Antibody substitutions against a HotDog ACOT-type domain-containing protein

Target sequence: MDAAKRAADSRVSLAIITDPGQANSFGTLHGGVMLRLADECGAVAALRHASGGRITTAAIDSMTFLGPVYVGERVELAAEITYVGRSSLEARIEIFAEPLDRAQRRMVALGYGLYVALDDEGHPRPVPPLLLETASDHRTALAAKARQAVRLARRAEAAATEESESESP

Starting antibody Fv: VH: QVQLVQSGAEVKKPGASVKVSCKASGYNFLLAYINWVRQAPGQGLEWMGDIYPEAGVTQYDKKFQGRVTMTRDTSISTAYMELSRLRSDDTAVYYCARDISRLGIYQGMDVWGQGTTVTVSS VL: DIQMTQSPSFLSASVGDRVTITCRASQGISNDLAWYQQKPEKAPKRLIYAASNLSSGVPSRFSGSGSGTEFTLTISSLQPEDFATYYCQQNYNWPFTFGQGTKLEIK

Computed backbone of the complex, before any changes:
Amino acid sequence: MDAAKRAADSRVSLAIITDPGQANSFGTLHGGVMLRLADECGAVAALRHASGGRITTAAIDSMTFLGPVYVGERVELAAEITYVGRSSLEARIEIFAEPLDRAQRRMVALGYGLYVALDDEGHPRPVPPLLLETASDHRTALAAKARQAVRLARRAEAAATEESESESP
Amino acid sequence: QVQLVQSGAEVKKPGASVKVSCKASGYNFLLAYINWVRQAPGQGLEWMGDIYPEAGVTQYDKKFQGRVTMTRDTSISTAYMELSRLRSDDTAVYYCARDISRLGIYQGMDVWGQGTTVTVSS
Amino acid sequence: DIQMTQSPSFLSASVGDRVTITCRASQGISNDLAWYQQKPEKAPKRLIYAASNLSSGVPSRFSGSGSGTEFTLTISSLQPEDFATYYCQQNYNWPFTFGQGTKLEIK
């Protein structure tokens, strides 16, 4: 019996300053580094909603890269839970970059992480529902539900394709 | 530069329908809500509804429920508002406006289209 | 629906005056409120969001305050270009209602 929690209670941010070891040959941050940081940020939001325990990443869904991050810039990630099922959670992850010498913060990426809460034995366990109070809460939930419907449809298509191929030796 | 460019003025008879377009540029169309707001001559602003372009999810003011349809075409970054069974009191300027979703902070409508005048007369 | 009531509906003031416009919500809306300026035959322009945050490119003479049910837009030293109609709008709950507007005339 878990009380509903607000999305804002799961809000988390992380910040780093990029270094040369994280760059590609053009002096910009590797996309893979951004994906790892995004996954880490989203997982912490999921942990906060689930009140700790074990969280596993099911997917990093639709990460959209909007612009480069240059070495030496401050990178800030922000995440918040946008959807919960019984044991599954979606986090919206926003990534910003800012030069150290100017207040010119810009969004460089946006995406969604999918997570599953697990018990100590590694089985899915229930998570608290989201408390929806404002129009902003409902807007967020409706958009997330629509994304989930698309994911389920694509998963069904992929399973049907794989099943068809495995039936033909 | 972020812009919303709307279709041109329309003159309609009562009972007809009108479809206003709103083409977005200078930002990722999928990342913000599009709101529709109208203003009758000499009157204040009236919120009609919104659409989230990524998912196509809409909310309408109950005043327009059943007469308004908001859609989008993501391939050309364009939102649409269609109002049916027009009456003379639907004569107004119709605006589209961008509303950026941000974690934890309401942003309001930061970019507006130029407006589309719809005149409904017998 | 949440009703938004602006006061005054009409205001006449001189260049250099401090002007205050109030907006009252029929129920608590936290800080989910924006202020817009609209000049004749133009689209509205956002001045303030989240009750108190100044939009980029808006002069610092504009400020917003308030939370819950009562909100204020202040122009600290009125300029000739501030002649316009001002609207508040809540986005706490659908429909996102506007106030009726405050028409500000210079002189």

The target site combines a helical stretch, including A135, R139, L142 and R147, with strand residues such as E80, R92, E94 and F96 and nearby loops. Antibody residues carry VH or VL, while unprefixed residues are the target's; numbering is sequential along each chain. All structures and binding effects here are computed, not measured. Each mutant is made from and compared with the running best, initially the starting Fv.

1. Does VH E54Y/VL N91V make the antibody bind better? Prediction: No, it binds worse. VH E54 in CDR-H2 forms a salt bridge with R147, whereas VL N91 in CDR-L3 has no stable target contact. The mutant cannot be placed reliably, so contacts do not explain the decline.

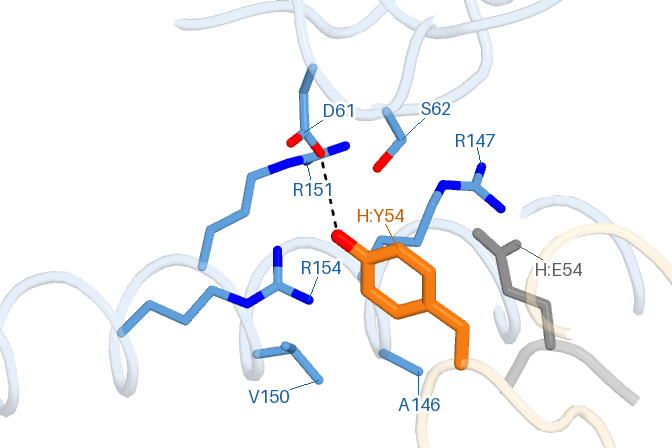
VH E54Y near target A146, R147 and V150, with the old side chain gray, the new one orange and target residues blue. Dashes in these pictures mark polar contacts in a single prediction; the text counts only contacts that most of the models share.

2. What does VH L103I do to recognition of the target? Prediction: Recognition improves greatly, making this the running best. The CDR-H3 residue keeps its packing against A78, A79, E80, R92 and E94, reaches R11 and adds a backbone hydrogen bond to E94. Isoleucine branches closer to the backbone than leucine, which may seat the loop better on the strands.

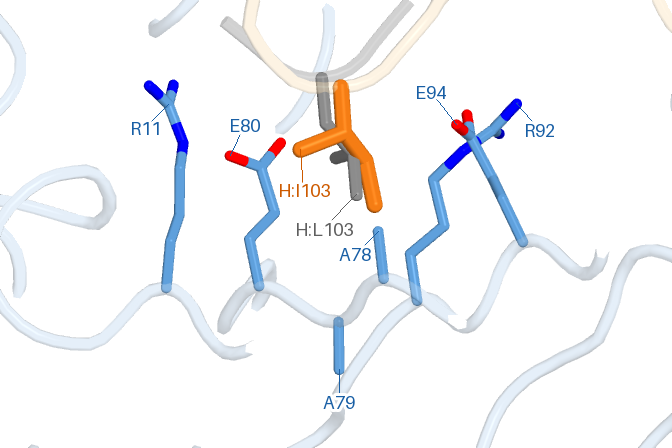
VH L103I among target R11, A78, A79, E80, R92 and E94.

3. Does VH E54D/R102D give the target a stronger partner? Prediction: No, a much weaker one. One substitution shortens the acid paired with R147; the other replaces a CDR-H3 arginine lying against target F96 and M107. Aspartate may suit that nonpolar patch poorly, but there is no dependable pose to confirm it.

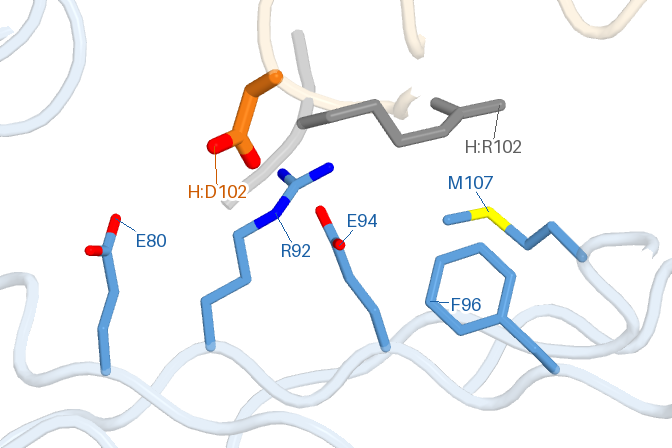
VH R102D, laid onto the earlier design's pose, near target E94, F96 and M107.

4. What is the impact of VH V57I/D99H on binding? Prediction: Negative, most likely. VH I57 still meets L142, but VH H99 offers R139 a hydrogen bond in place of a salt bridge, and VH E54 loses its packing against R147. Removing the negative charge beside R139 is a plausible cause, though it is not tested alone.

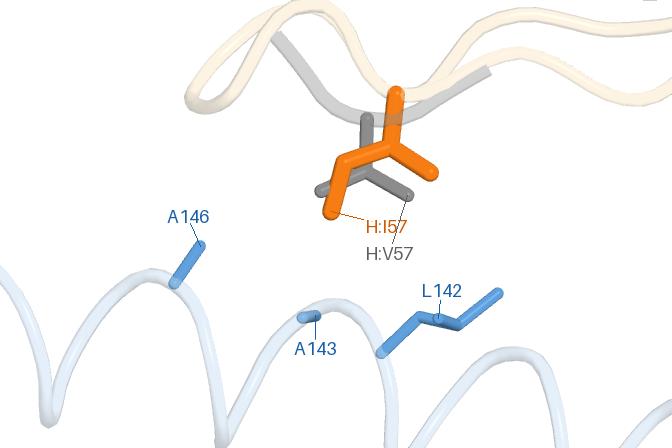
VH V57I beside target L142, A143 and A146.

5. How does VH D99E/S101Q affect the thermodynamic favourability of binding? Prediction: It goes up, and both CDR-H3 substitutions are carried forward. VH E99 preserves the R139 salt bridge. VH Q101 keeps the backbone hydrogen bond to R92, adding packing against it and hydrogen bonds to R92 and T140. The longer amide's reach may outweigh the loss of a hydrogen bond from VH Y33 to the R139 backbone, although this pair alone cannot assign credit.

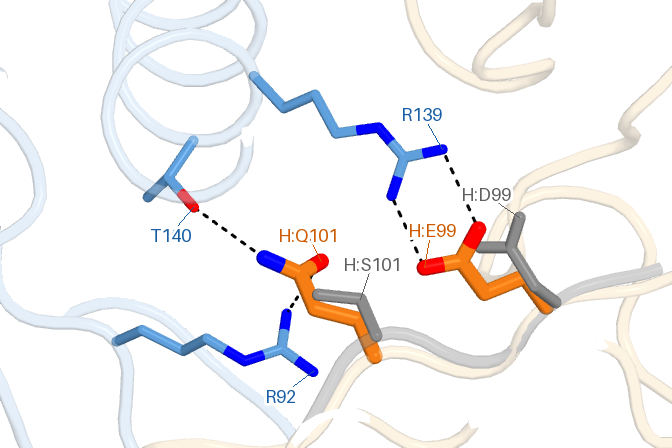
VH D99E/S101Q with target R92, R139 and T140.

6. Should VH I103Y/VL F96Q be a priority to make? Prediction: No, binding falls sharply. In the running best, VH I103 sits against the strands and VL F96 against A135 and R139. The mutant has no reliable placement. Tyrosine might crowd the first site, and glutamine might cover the second less well than an aromatic ring.

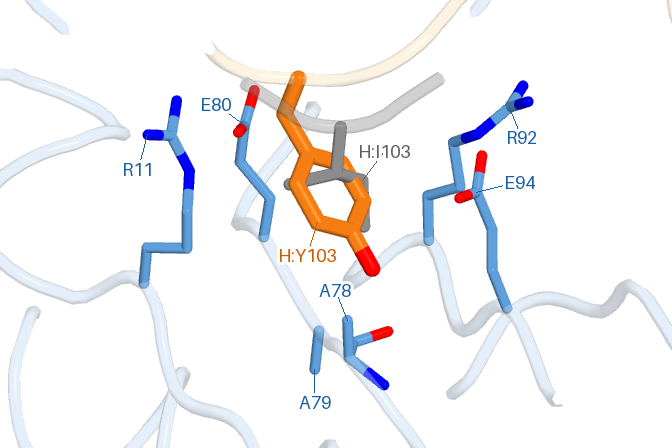
VH I103Y among target R11, A78, A79, E80, R92 and E94.

7. Does VH Y33S/R102Y improve binding? Prediction: No, it is far worse. VH Y102 retains contact with target F96 and M107, but serine in CDR-H1 only grazes R139, where VH Y33 packed. VH E99 loses its salt bridge, and VH Q101 its side-chain hydrogen bond and packing with R92. The VH Y33 ring may help organise this region, though either substitution could contribute.

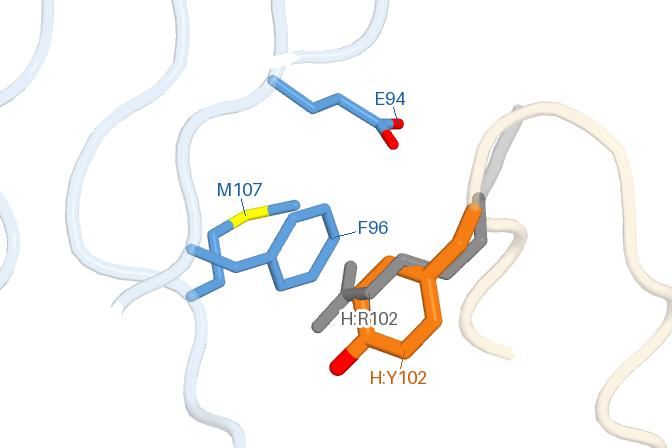
VH R102Y near target E94, F96 and M107.

8. How does VH Q59F influence recognition? Prediction: It looks essentially the same, so the running best stands. This CDR-H2 glutamine only brushes L142, and phenylalanine finds no consistent contact. The position appears too peripheral for added hydrophobic surface to help.

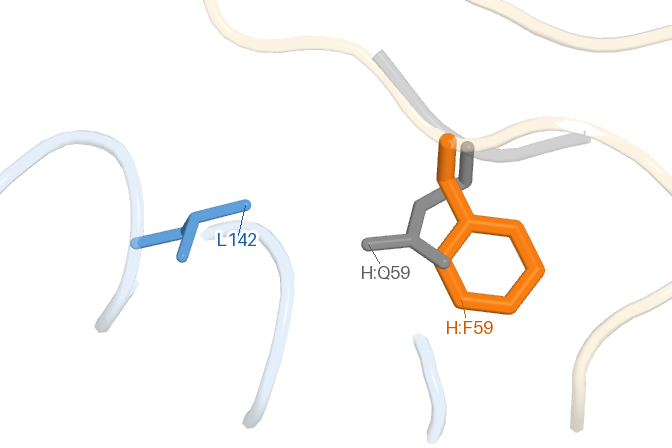
VH Q59F near target L142.

9. Does VL Y92M make a stronger partner than the running best? Prediction: No, an equivalent one, which is not kept. Like tyrosine, methionine rests against T134 and keeps the backbone-to-backbone hydrogen bond with A135. Neither CDR-L3 interaction seems to need the ring.

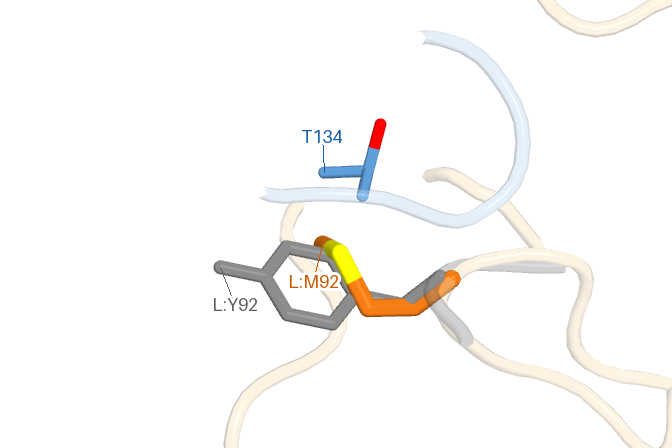
VL Y92M beside target T134.

10. How would you describe the impact of VH E54Q/Q59A? Prediction: Negligible, most likely, and neither is retained. VH Q54 still lies against R147, with a hydrogen bond replacing the salt bridge, while VH A59 gives up a marginal contact with L142. A charge at VH position 54 therefore seems dispensable.

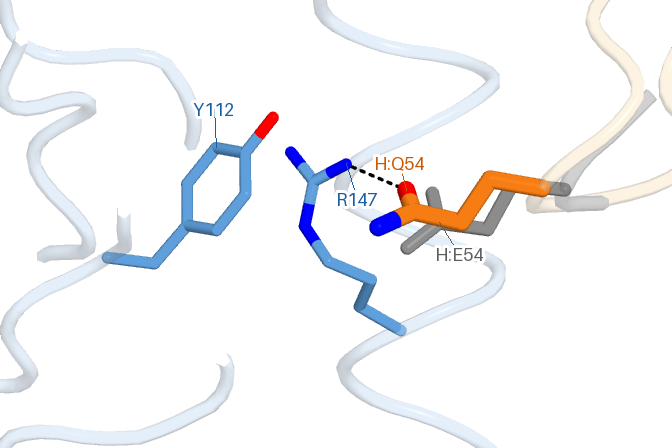
VH E54Q with target Y112 and R147.

11. How does VL N93V affect the favourability of binding? Prediction: It is about unchanged, and the running best stays. The asparagine's hydrogen bond to the A135 backbone gives way to faint contacts with E133 and A135, while VH L31 gains packing against L66. That bond may be worth little, or its loss may be offset.

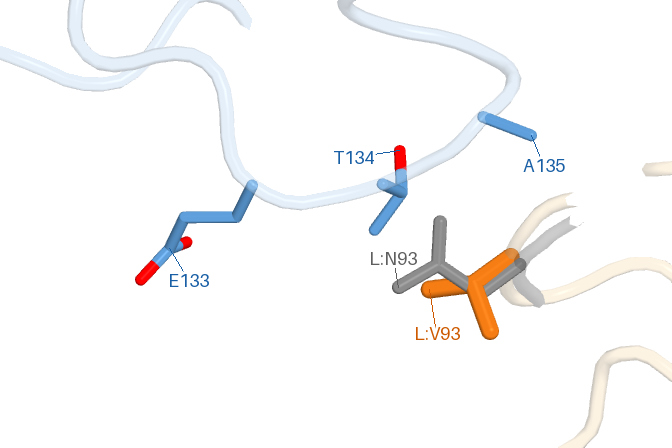
VL N93V near target E133, T134 and A135.

12. Does VH Y33W/R102F deserve priority? Prediction: No, binding falls. Tryptophan still meets R139, and phenylalanine meets target F96 and M107. VH N35 gains a hydrogen bond to R139 and VH Q59 packs against L142, but VH Q101 loses its side-chain hydrogen bond and packing with R92. Mutant 7 shares that loss, hinting that changes at these positions unsettle CDR-H3.

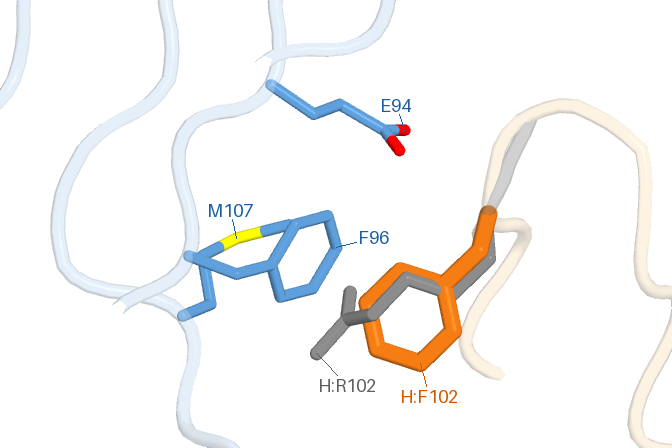
VH R102F near target E94, F96 and M107.

13. Does VH R102D/VL F96L make the antibody bind better? Prediction: No, it binds much worse. VH D102 abandons target F96 and M107 and puts negative charge near E94. VL L96 scarcely reaches A135 and R139, and VL N93 loses its hydrogen bond to A135. Repulsion and lost packing probably outweigh a restored hydrogen bond from VH Y33 to the R139 backbone and new VH Q59 packing against L142.

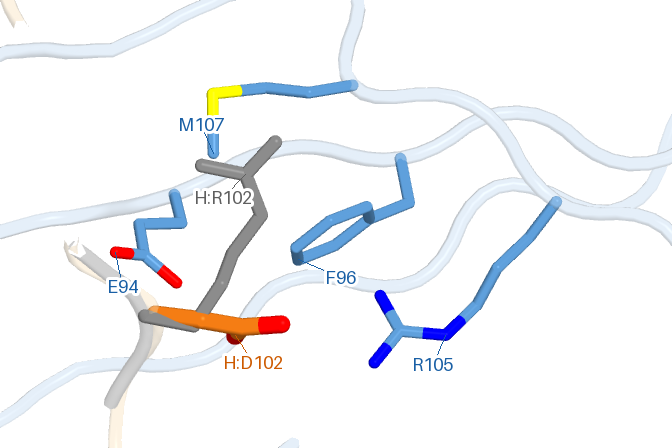
VH R102D with target E94, F96, R105 and M107.

14. What effect does VH A55F/V57L have on recognition? Prediction: Recognition improves, and this becomes the running best. Where alanine hardly reached A146, VH F55 lies against A146 and R147, while VH L57 extends the L142 contact to A143. Broader nonpolar coverage of the helix by CDR-H2 apparently outweighs losing the VH E54 salt bridge to R147 and the VH Q101 side-chain hydrogen bond to R92. The credit belongs to the pair.

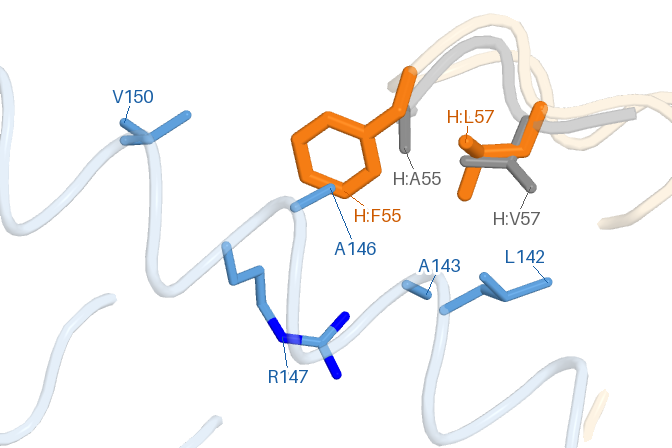
VH A55F/V57L with target L142, A143, A146, R147 and V150.

15. Does VH E99D give the target a stronger partner? Prediction: No, an equivalent one, so glutamate stays. Both acids form the R139 salt bridge, suggesting that charge matters more than length. This also points to VH S101Q as the likelier source of the gain in mutant 5, although the background has since changed.

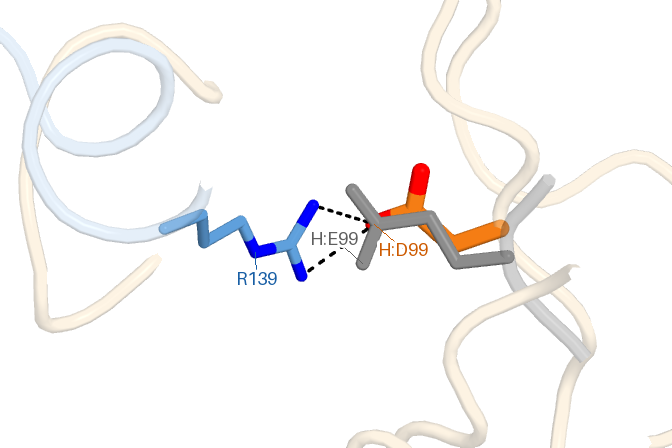
VH E99D beside target R139.

16. Should VH G104A/VL N93E be prioritised? Prediction: There is no particular reason, as binding is about the same. VH A104 packs against R11, where glycine only skimmed R11 and E80. VL E93 lightly touches A135, where asparagine brushed E133, T134 and A135. These small shifts seem to bring no net benefit, and neither substitution is kept.

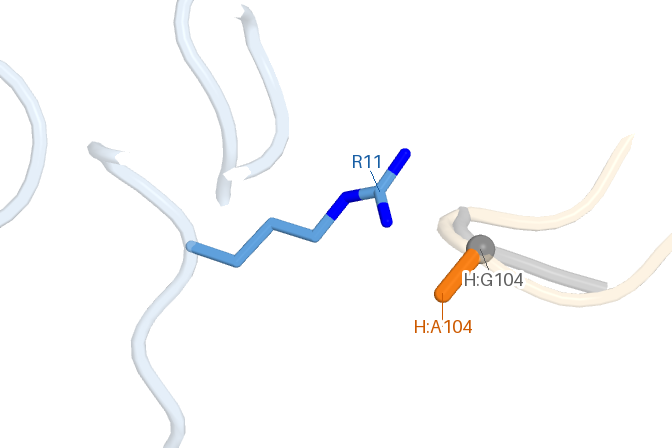
VH G104A beside target R11.

The overall best is mutant 14, which carries VH A55F/V57L/D99E/S101Q/L103I and an unchanged VL. Its interface is modelled with confidence, and it is predicted to bind far better than the start.

Final sequence: VH: QVQLVQSGAEVKKPGASVKVSCKASGYNFLLAYINWVRQAPGQGLEWMGDIYPEFGLTQYDKKFQGRVTMTRDTSISTAYMELSRLRSDDTAVYYCAREIQRIGIYQGMDVWGQGTTVTVSS VL: DIQMTQSPSFLSASVGDRVTITCRASQGISNDLAWYQQKPEKAPKRLIYAASNLSSGVPSRFSGSGSGTEFTLTISSLQPEDFATYYCQQNYNWPFTFGQGTKLEIK

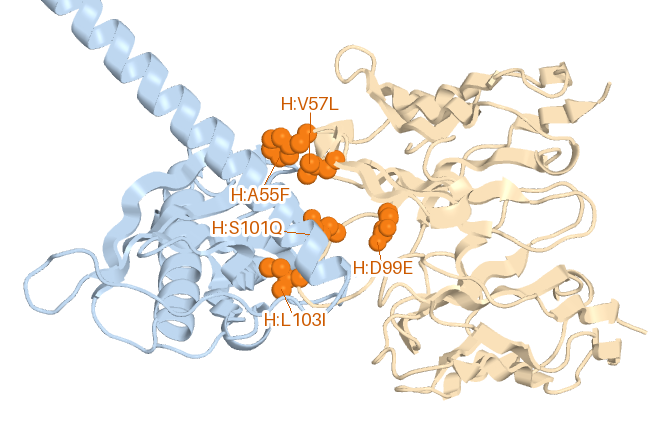
The final complex, with the target pale blue, the antibody pale orange and side chains that differ from the start as orange spheres.

On the target's strands, the predictions favour isoleucine at VH 103, the clearest single gain, with VH Q101 against R92 and VH R102 across target F96 and M107. Around R139, they favour an acid of either length at VH 99, alongside VH D50 and the rings of VH Y33, VL W94 and VL F96. Further along the helix, they favour larger nonpolar side chains, VH F55 and VH L57 together. VH 59, VL 92 and VL 93 appear tolerant.

The changes to avoid are aspartate at VH 102 near E94, loss of the acid at VH 99, tyrosine at VH 103 and smaller side chains at VH 33 or VL 96. Aromatics at VH 102, tryptophan at VH 33 and tyrosine or aspartate at VH 54 also accompany weaker predicted binding. All these cautions come from paired substitutions, so each one's individual cost remains uncertain.